# Nanobody edits against a HAD domain-containing protein

The target is a HAD domain-containing protein from Phaeodactylibacter xiamenensis.

Target sequence: MDKIIFLDLDGVLINPFPAWKPDEEDRDGYARFNPDCTAHLRTLLEAYPALKIVISSSRRVGKSLEELEAIFAFRGIKNKVIGKIPEPGEQYLSRAEEIVQYVGQQGLRHFLILDDDRSLLQLPTAYAPYLVLTEYRAGFDEACLEKAIGIVEGWENKT

Starting nanobody, numbered sequentially along the chain: QVQLQESGGGLVQAGGSLRLSCAASGSFFSILVMGWYRQAPGKEREFVAGIDDEGDTEYADSVKGRFTISRDNDTVYLQMNSLKPEDTAVYYCAAIVIDYRYYGEFQAYWGQGTQVTVSS

This is the structural model for those sequences.
């Protein structure tokens, strides 16, 4: 049974600090991920192998799942990206609405949201316990990792 | 789109001062970081100074103690004191923004550059 991370990129794994370098790319030609934030994500995924990734980032637009998986595999995160939130259609949806719709359509019971978008504080109250709100300069730092672990451990205590 | 407009460059004697400014304009964006790069003839563009939306600053080692970056909303300033001939370069304003028309992705924008010349 898959347990889902809704993963944003900008402000989570891609941040502009320190040593501010706009447009920096890795050797595969895609944006460089913050190595500390990426290492924290790997730690979480290794500790809880049932966790899988659904890409919620705007960077999903115009990319196949295979392309997204290749980007992550190049950065040491293999076989974890299993999906993306559907690309926007004619009807506009906020980030919160996209996640709520995906959760409902897939019947998800266990998920967490890694994102820096403060508009997500407006998620329905039932979703608030699953949000790890990052600060864009720090991204998925140690404190965020600890919060994510707490959420996942909370799934095991629910009876 | 975001557009960046620099001003304040010019000719100055060694030991002198200049103040650069850069104004961002456009719509549907939020600026996370603004800063300055410079490029001397025949050299690669190098970081000079940056400032984020909370006022935290970063400087290249070669300018620490001599240059001060500051920000007022969507305008960034670079106060350059104790100028040396090796500070001679084209200075480029840069910004990292969230552009909400492009799904909130971080995007980088550059100004056209302003010449700073320090004579001995």

All structures and binding outcomes here are computed predictions, not measurements.

## V33I, D53P, D56E and E58D

The first variant edits Val33 in the binder's CDR1 and three acidic residues in CDR2. Their contacts are unknown, because the starting design has no reliable placement on the target. If these edits were made, binding would probably be about the same. The variant cannot be placed either, and the starting design remains the current lead.

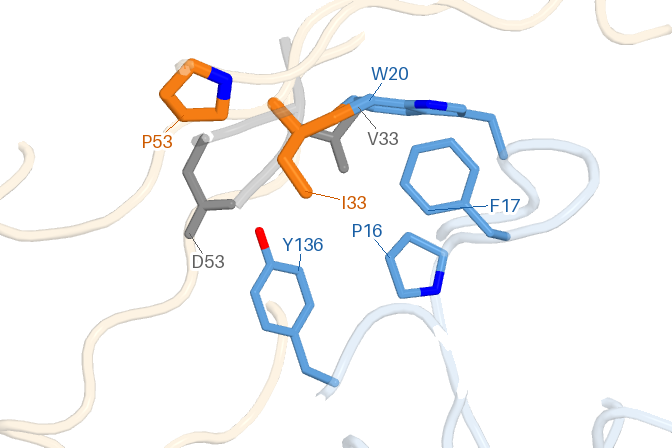
V33I and D53P are shown with target Pro16, Phe17, Trp20 and Tyr136, with old side chains gray, new ones orange and target residues blue. Dashes in these pictures mark polar contacts in a single prediction; the text follows the consensus of the predictions, so the two can differ.

## E58W and F106L

Binder Glu58 becomes a bulky tryptophan and Phe106 in CDR3 a smaller leucine; neither original residue has known partners. Binding-wise, the variant is predicted to be impaired. No dependable complex is available to explain why, and the edits are dropped.

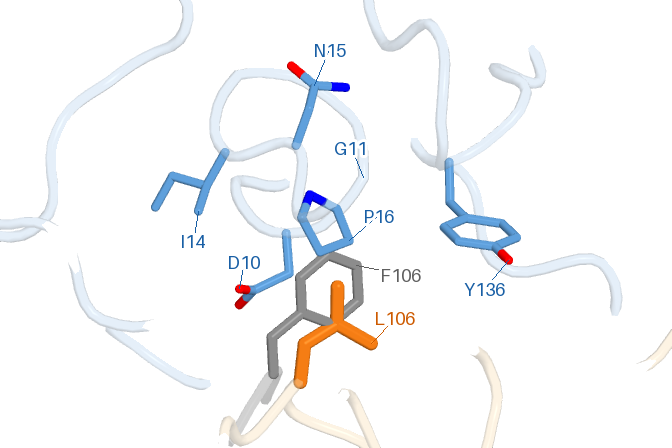
F106L is shown with target Asp10, Gly11, Ile14, Pro16 and Tyr136.

## D52G and F106M

Binder Asp52 loses its side chain and Phe106 becomes a flexible methionine, again without known prior contacts. Checked in silico, the pair looks like a wash. The binding geometry stays unresolved, and neither edit is kept.

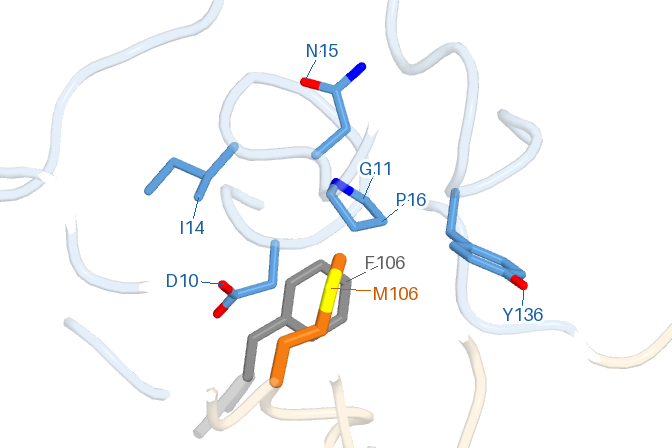
F106M is shown with target Asp10, Gly11, Ile14, Pro16 and Tyr136.

## L32Y and E54Y

Tyrosines replace binder Leu32 in CDR1 and Glu54 in CDR2, whose partners are likewise undefined. Predicted affinity roughly matches that of the current lead. The two added rings yield no settled placement, so the starting design stays.

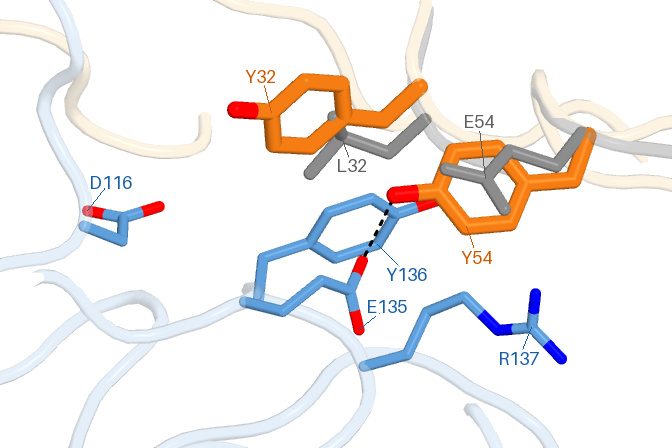
E54Y and L32Y are shown with target Asp116, Glu135, Tyr136 and Arg137.

## E54L and I98A

Binder Glu54 becomes leucine, and Ile98 in CDR3 shrinks to alanine; neither has assigned contacts beforehand. In the model, these edits render the binder stickier toward the target, and the variant becomes the current lead.

A credible complex now emerges. Leu54 rests against target Arg137, while Ala98 makes no consistent contact. Leucine may suit the hydrocarbon stretch of the arginine side chain, although I98A could also contribute by reshaping CDR3.

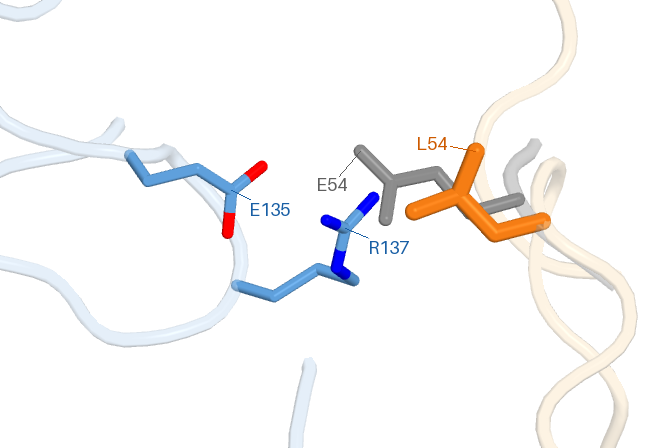
E54L is shown with target Glu135 and Arg137.

## D53S, D56K, F106M and A108R

These edits span CDR2 and CDR3. In the current lead, Asp53 hydrogen-bonds to target Tyr136 and forms a salt bridge with target Arg137, while Asp56 grazes target Phe17. Phe106 nestles against target Asp10, Gly11, Pro16 and Tyr136, and Ala108 meets target Pro22.

With all four edits, binding would probably be compromised. The variant has no reliable placement and is discarded. Removing two acids and adding a lysine may make CDR2 a poorer partner for target Arg137, but the lost phenyl ring is an equally plausible cause.

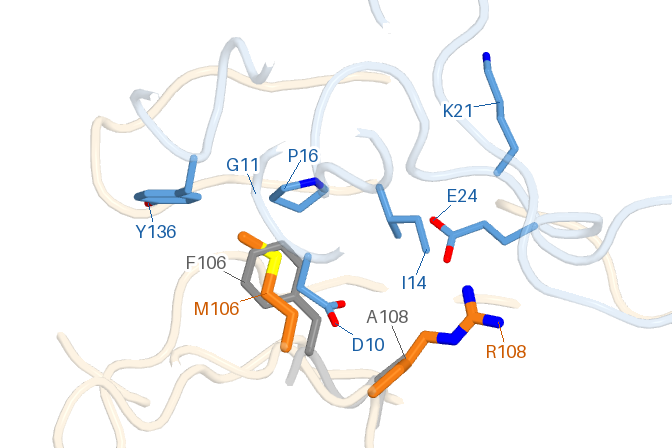
F106M and A108R are shown with target Asp10, Ile14, Pro16, Lys21, Glu24 and Tyr136.

## E105V and F106T

Two adjacent CDR3 residues become small and branched. Glu105 hydrogen-bonds to target Ser58 and lies against target Arg59, though close to the like charge of target Asp10. Phe106 covers the target patch around Gly11.

For binding, this variant is predicted to be impaired, and it is set aside. Its contacts cannot be assigned, but threonine is probably too small and polar to replace the ring.

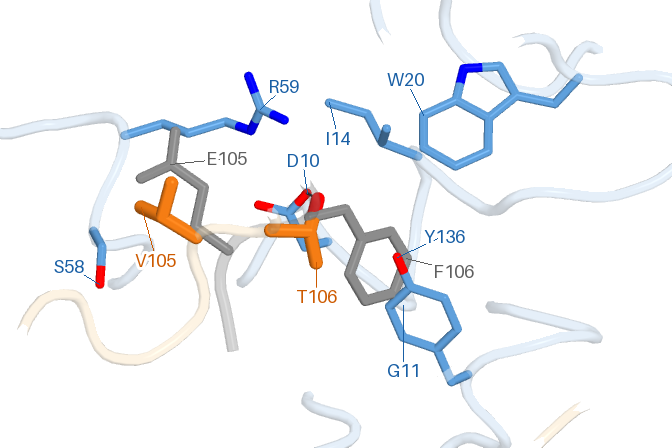
F106T and E105V are shown with target Asp10, Gly11, Ile14, Trp20, Ser58 and Arg59.

## D52E, L54Y, E58K and E105F

Three CDR2 edits accompany one in CDR3. Asp52 touches target Phe17 and forms a salt bridge with target Arg137, which Leu54 also contacts. Glu58 lies along target Pro18 and Ala19, hydrogen-bonding to the latter's backbone, and Glu105 engages target Ser58 and Arg59.

In silico, the combination looks like a downgrade, and the current lead stands. No trustworthy complex results, and with several polar interactions at stake, no single edit can be blamed.

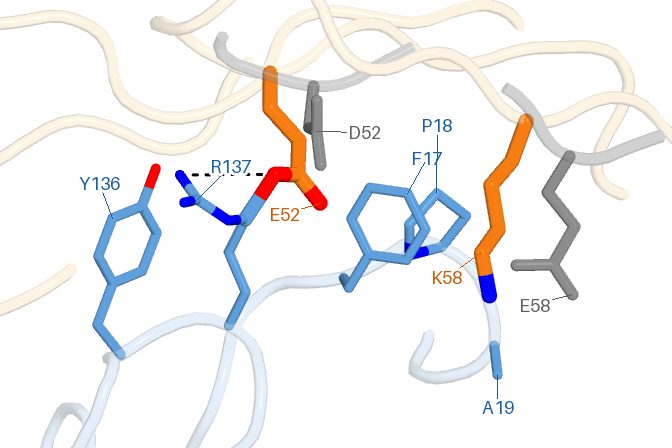
D52E and E58K are shown with target Phe17, Pro18, Ala19, Tyr136 and Arg137.

## D52Q and F106P

Glutamine replaces Asp52, a charge partner of target Arg137, and proline replaces Phe106, which reaches target Asp10, Gly11, Pro16 and Tyr136. Computed affinity decreases relative to the current lead, so neither edit is kept. The binder's position becomes uncertain. Proline removes the aromatic surface and constrains the backbone, either of which could unsettle CDR3.

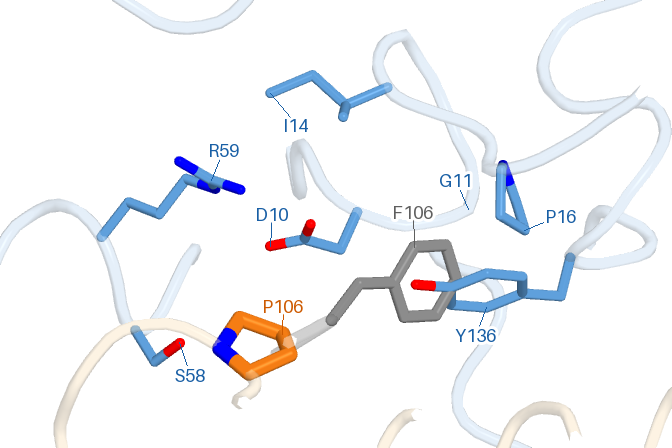
F106P is shown with target Asp10, Gly11, Ile14, Pro16, Arg59 and Tyr136.

## D52N, D56N, F106I and A108G

Amides replace Asp52, beside target Phe17 and Arg137, and Asp56, which only brushes that phenylalanine. Phe106, on the patch around target Gly11, becomes isoleucine, and Ala108, against target Pro22, becomes glycine.

These edits are predicted to leave the binder less sticky, and they are dropped. There is no dependable complex to inspect, but the result hints that hydrophobicity alone may not suffice at binder position 106.

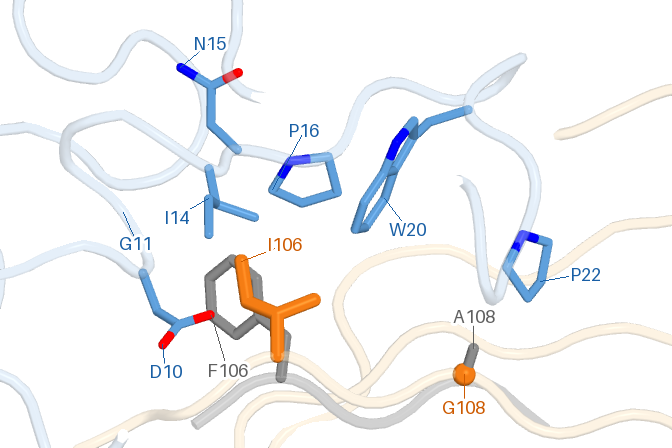
F106I and A108G are shown with target Asp10, Gly11, Ile14, Pro16, Trp20 and Pro22.

## D52T, Y103G, E105R and A108G

This variant alters Asp52, which contacts target Phe17 and Arg137, along with three CDR3 residues. Tyr103 leans on target Ser58, Glu105 engages target Ser58 and Arg59 near Asp10, and Ala108 touches target Pro22. If these edits were made, binding would probably be improved, and all four enter the current lead.

Thr52 sits against target Pro18 and Arg137 without the salt bridge. Gly103 skims target Ser58 and Arg95, and Gly108 skims target Pro22. Arg105 lies against target Arg59 despite their shared charge. Elsewhere, binder Tyr37 gains a hydrogen bond to the backbone of target Lys21, while binder Phe47 and Ala94 meet target Pro18 and Pro22, respectively.

Relief of repulsion near target Asp10, together with a more flexible CDR3, may let the framework settle against the target loop. The individual contributions cannot be separated.

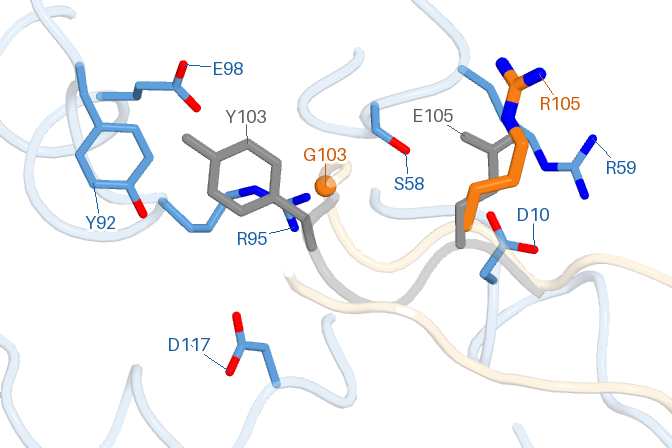
E105R and Y103G are shown with target Asp10, Ser58, Arg59 and Arg95.

## E58K and Q107K

Lysines replace Glu58, which now rests on target Pro18, and CDR3 residue Gln107, which has no stable partner. Binding-wise, the variant is expected to be impaired, and it is not retained.

Lys58 still meets target Pro18, and Lys107 remains unengaged. Thr52 gains contact with target Phe17, but binder Val33, Asp53 and Arg105 lose interactions with target Phe17, Tyr136 and Arg59, respectively. The added positive charge may shift the interface well beyond the edited sites.

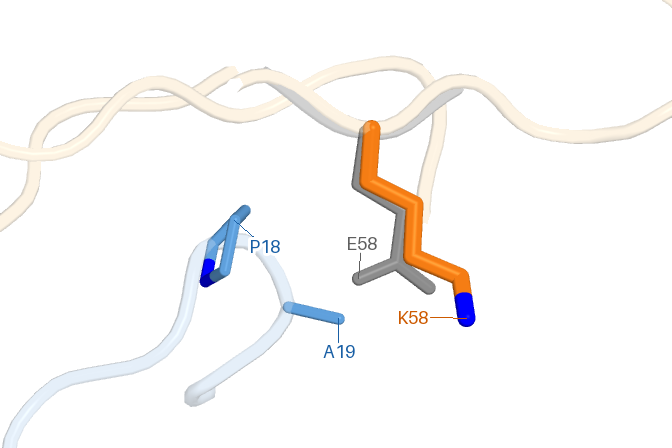
E58K is shown with target Pro18 and Ala19, with the old binder laid onto the new pose.

## D53V and E58I

Branched hydrophobic residues replace two CDR2 acids: Asp53, which bonds to target Tyr136 and Arg137, and Glu58, beside target Pro18. Checked computationally, this looks like a large downgrade, and the current lead is unchanged. The variant cannot be reliably placed. Valine can supply neither the hydrogen bond nor the salt bridge of Asp53, a likely cost, though E58I may share responsibility.

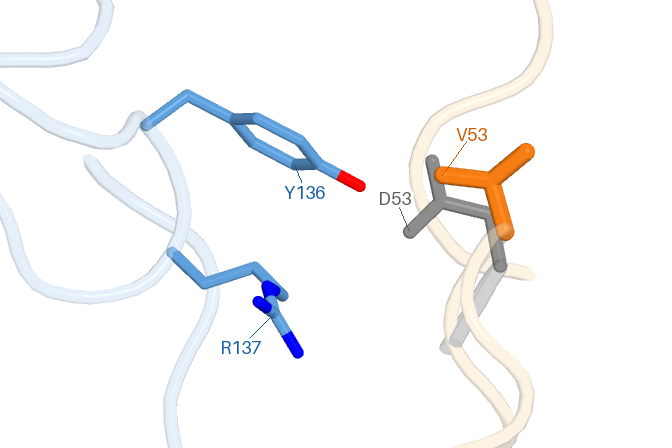
D53V is shown with target Tyr136 and Arg137.

## V33D and G104S

Val33, which lies against target Pro16, Phe17 and Pro18, becomes aspartate. Gly104 in CDR3, in glancing contact with target Asp10, becomes serine. Predicted affinity falls far below that of the current lead, and both edits are discarded. No credible complex remains. Burying a charge against three nonpolar rings is probably costly, and serine may also restrict the CDR3 backbone.

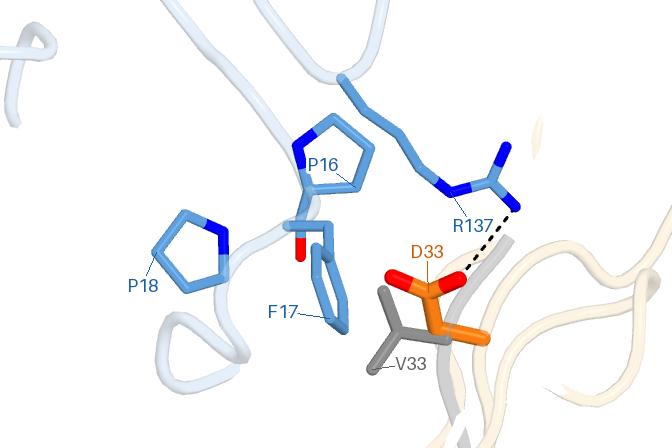
V33D is shown with target Pro16, Phe17, Pro18 and Arg137.

## E58F and A95M

Larger hydrophobic residues replace Glu58, on target Pro18, and CDR3 residue Ala95, which just reaches target Pro22. As modelled, the pair makes the binder less sticky and is not carried forward.

Phe58 contacts target Phe17 instead, while Met95 still only grazes target Pro22. Thr52 switches from target Pro18 to Phe17, and binder Leu32 loses target Pro16. The extra bulk appears to displace existing packing on the prolines.

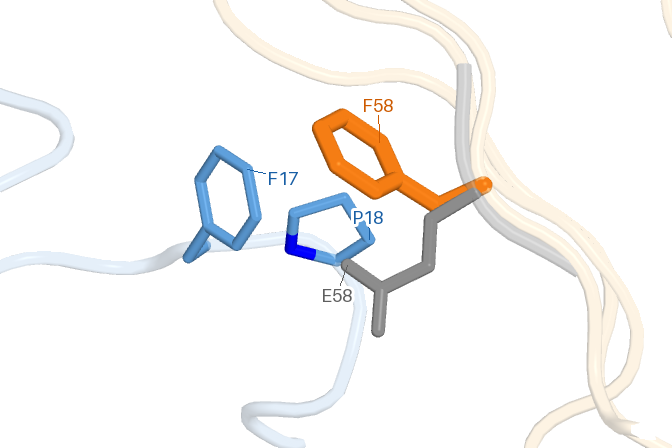
E58F is shown with target Phe17 and Pro18, with the old binder laid onto the new pose.

## L54W and Y100R

Leu54, which touches only target Arg137, becomes tryptophan. Tyr100 in CDR3, with no persistent contact, becomes arginine. With these edits, binding would probably be greatly improved, and the variant becomes the current lead.

Trp54 spans target Pro16, Tyr136 and Arg137, whereas Arg100 has no steady partner. Thr52 adds target Phe17, and Phe106 gains packing with target Ile14 and a backbone hydrogen bond to target Arg59. In exchange, Asp53 loses its salt bridge to target Arg137, Tyr37 its hydrogen bond to the target Trp20 backbone, and Phe106 its contact with target Pro16. The broad indole ring plausibly helps by bridging two target loops, although an indirect effect of Y100R cannot be excluded.

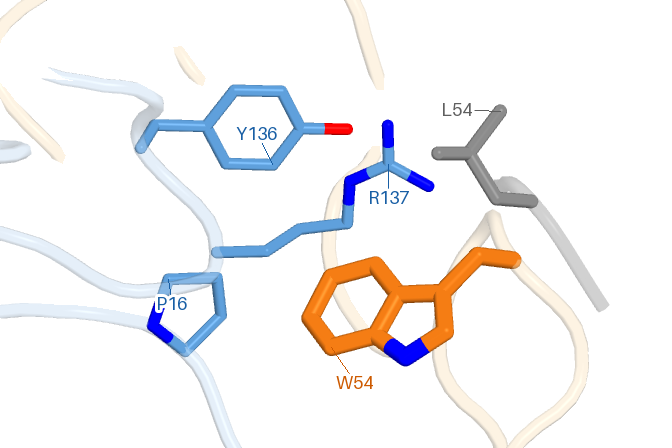
L54W is shown with target Pro16, Tyr136 and Arg137.

## D52T, E54W, I98A, Y100R, Y103G, E105R and A108G together

The best design overall carries these seven edits and is predicted to bind far better than the start, with a confidently modelled interface.

Final sequence: QVQLQESGGGLVQAGGSLRLSCAASGSFFSILVMGWYRQAPGKEREFVAGITDWGDTEYADSVKGRFTISRDNDTVYLQMNSLKPEDTAVYYCAAIVADRRYGGRFQGYWGQGTQVTVSS

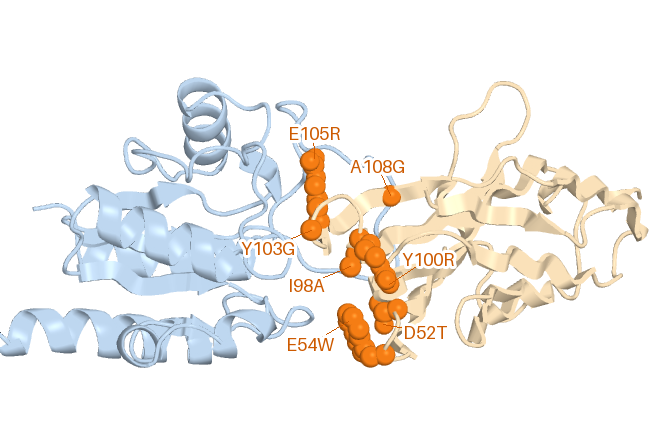
The whole final complex is shown with the target pale blue, the binder pale orange and side chains that differ from the start as orange spheres.

The predictions favor a binder that covers the target loop from Pro16 to Pro22 with largely nonpolar surfaces. Binder Leu32, Val33, Phe47 and Thr52 cover its first half, Ala94, Ile96 and Trp110 its second, and Tyr37 hydrogen-bonds to its backbone. In CDR2, they favor tryptophan at position 54 to reach target Pro16, Tyr136 and Arg137, aspartate at 53 to hydrogen-bond to that tyrosine, and glutamate at 58 beside target Pro18. In CDR3, they favor phenylalanine at 106 against target Asp10, Gly11, Ile14 and Trp20, accompanied by arginine at 105 and glycines at 103 and 108.

The predictions disfavor variants with a charge at binder position 33, loss of Asp53 or Phe106 from the established interface, or a positive or bulky hydrophobic residue at 58. Salt bridges to target Arg137 appear dispensable when packing is good. Because every variant combines edits, each positional preference remains an inference.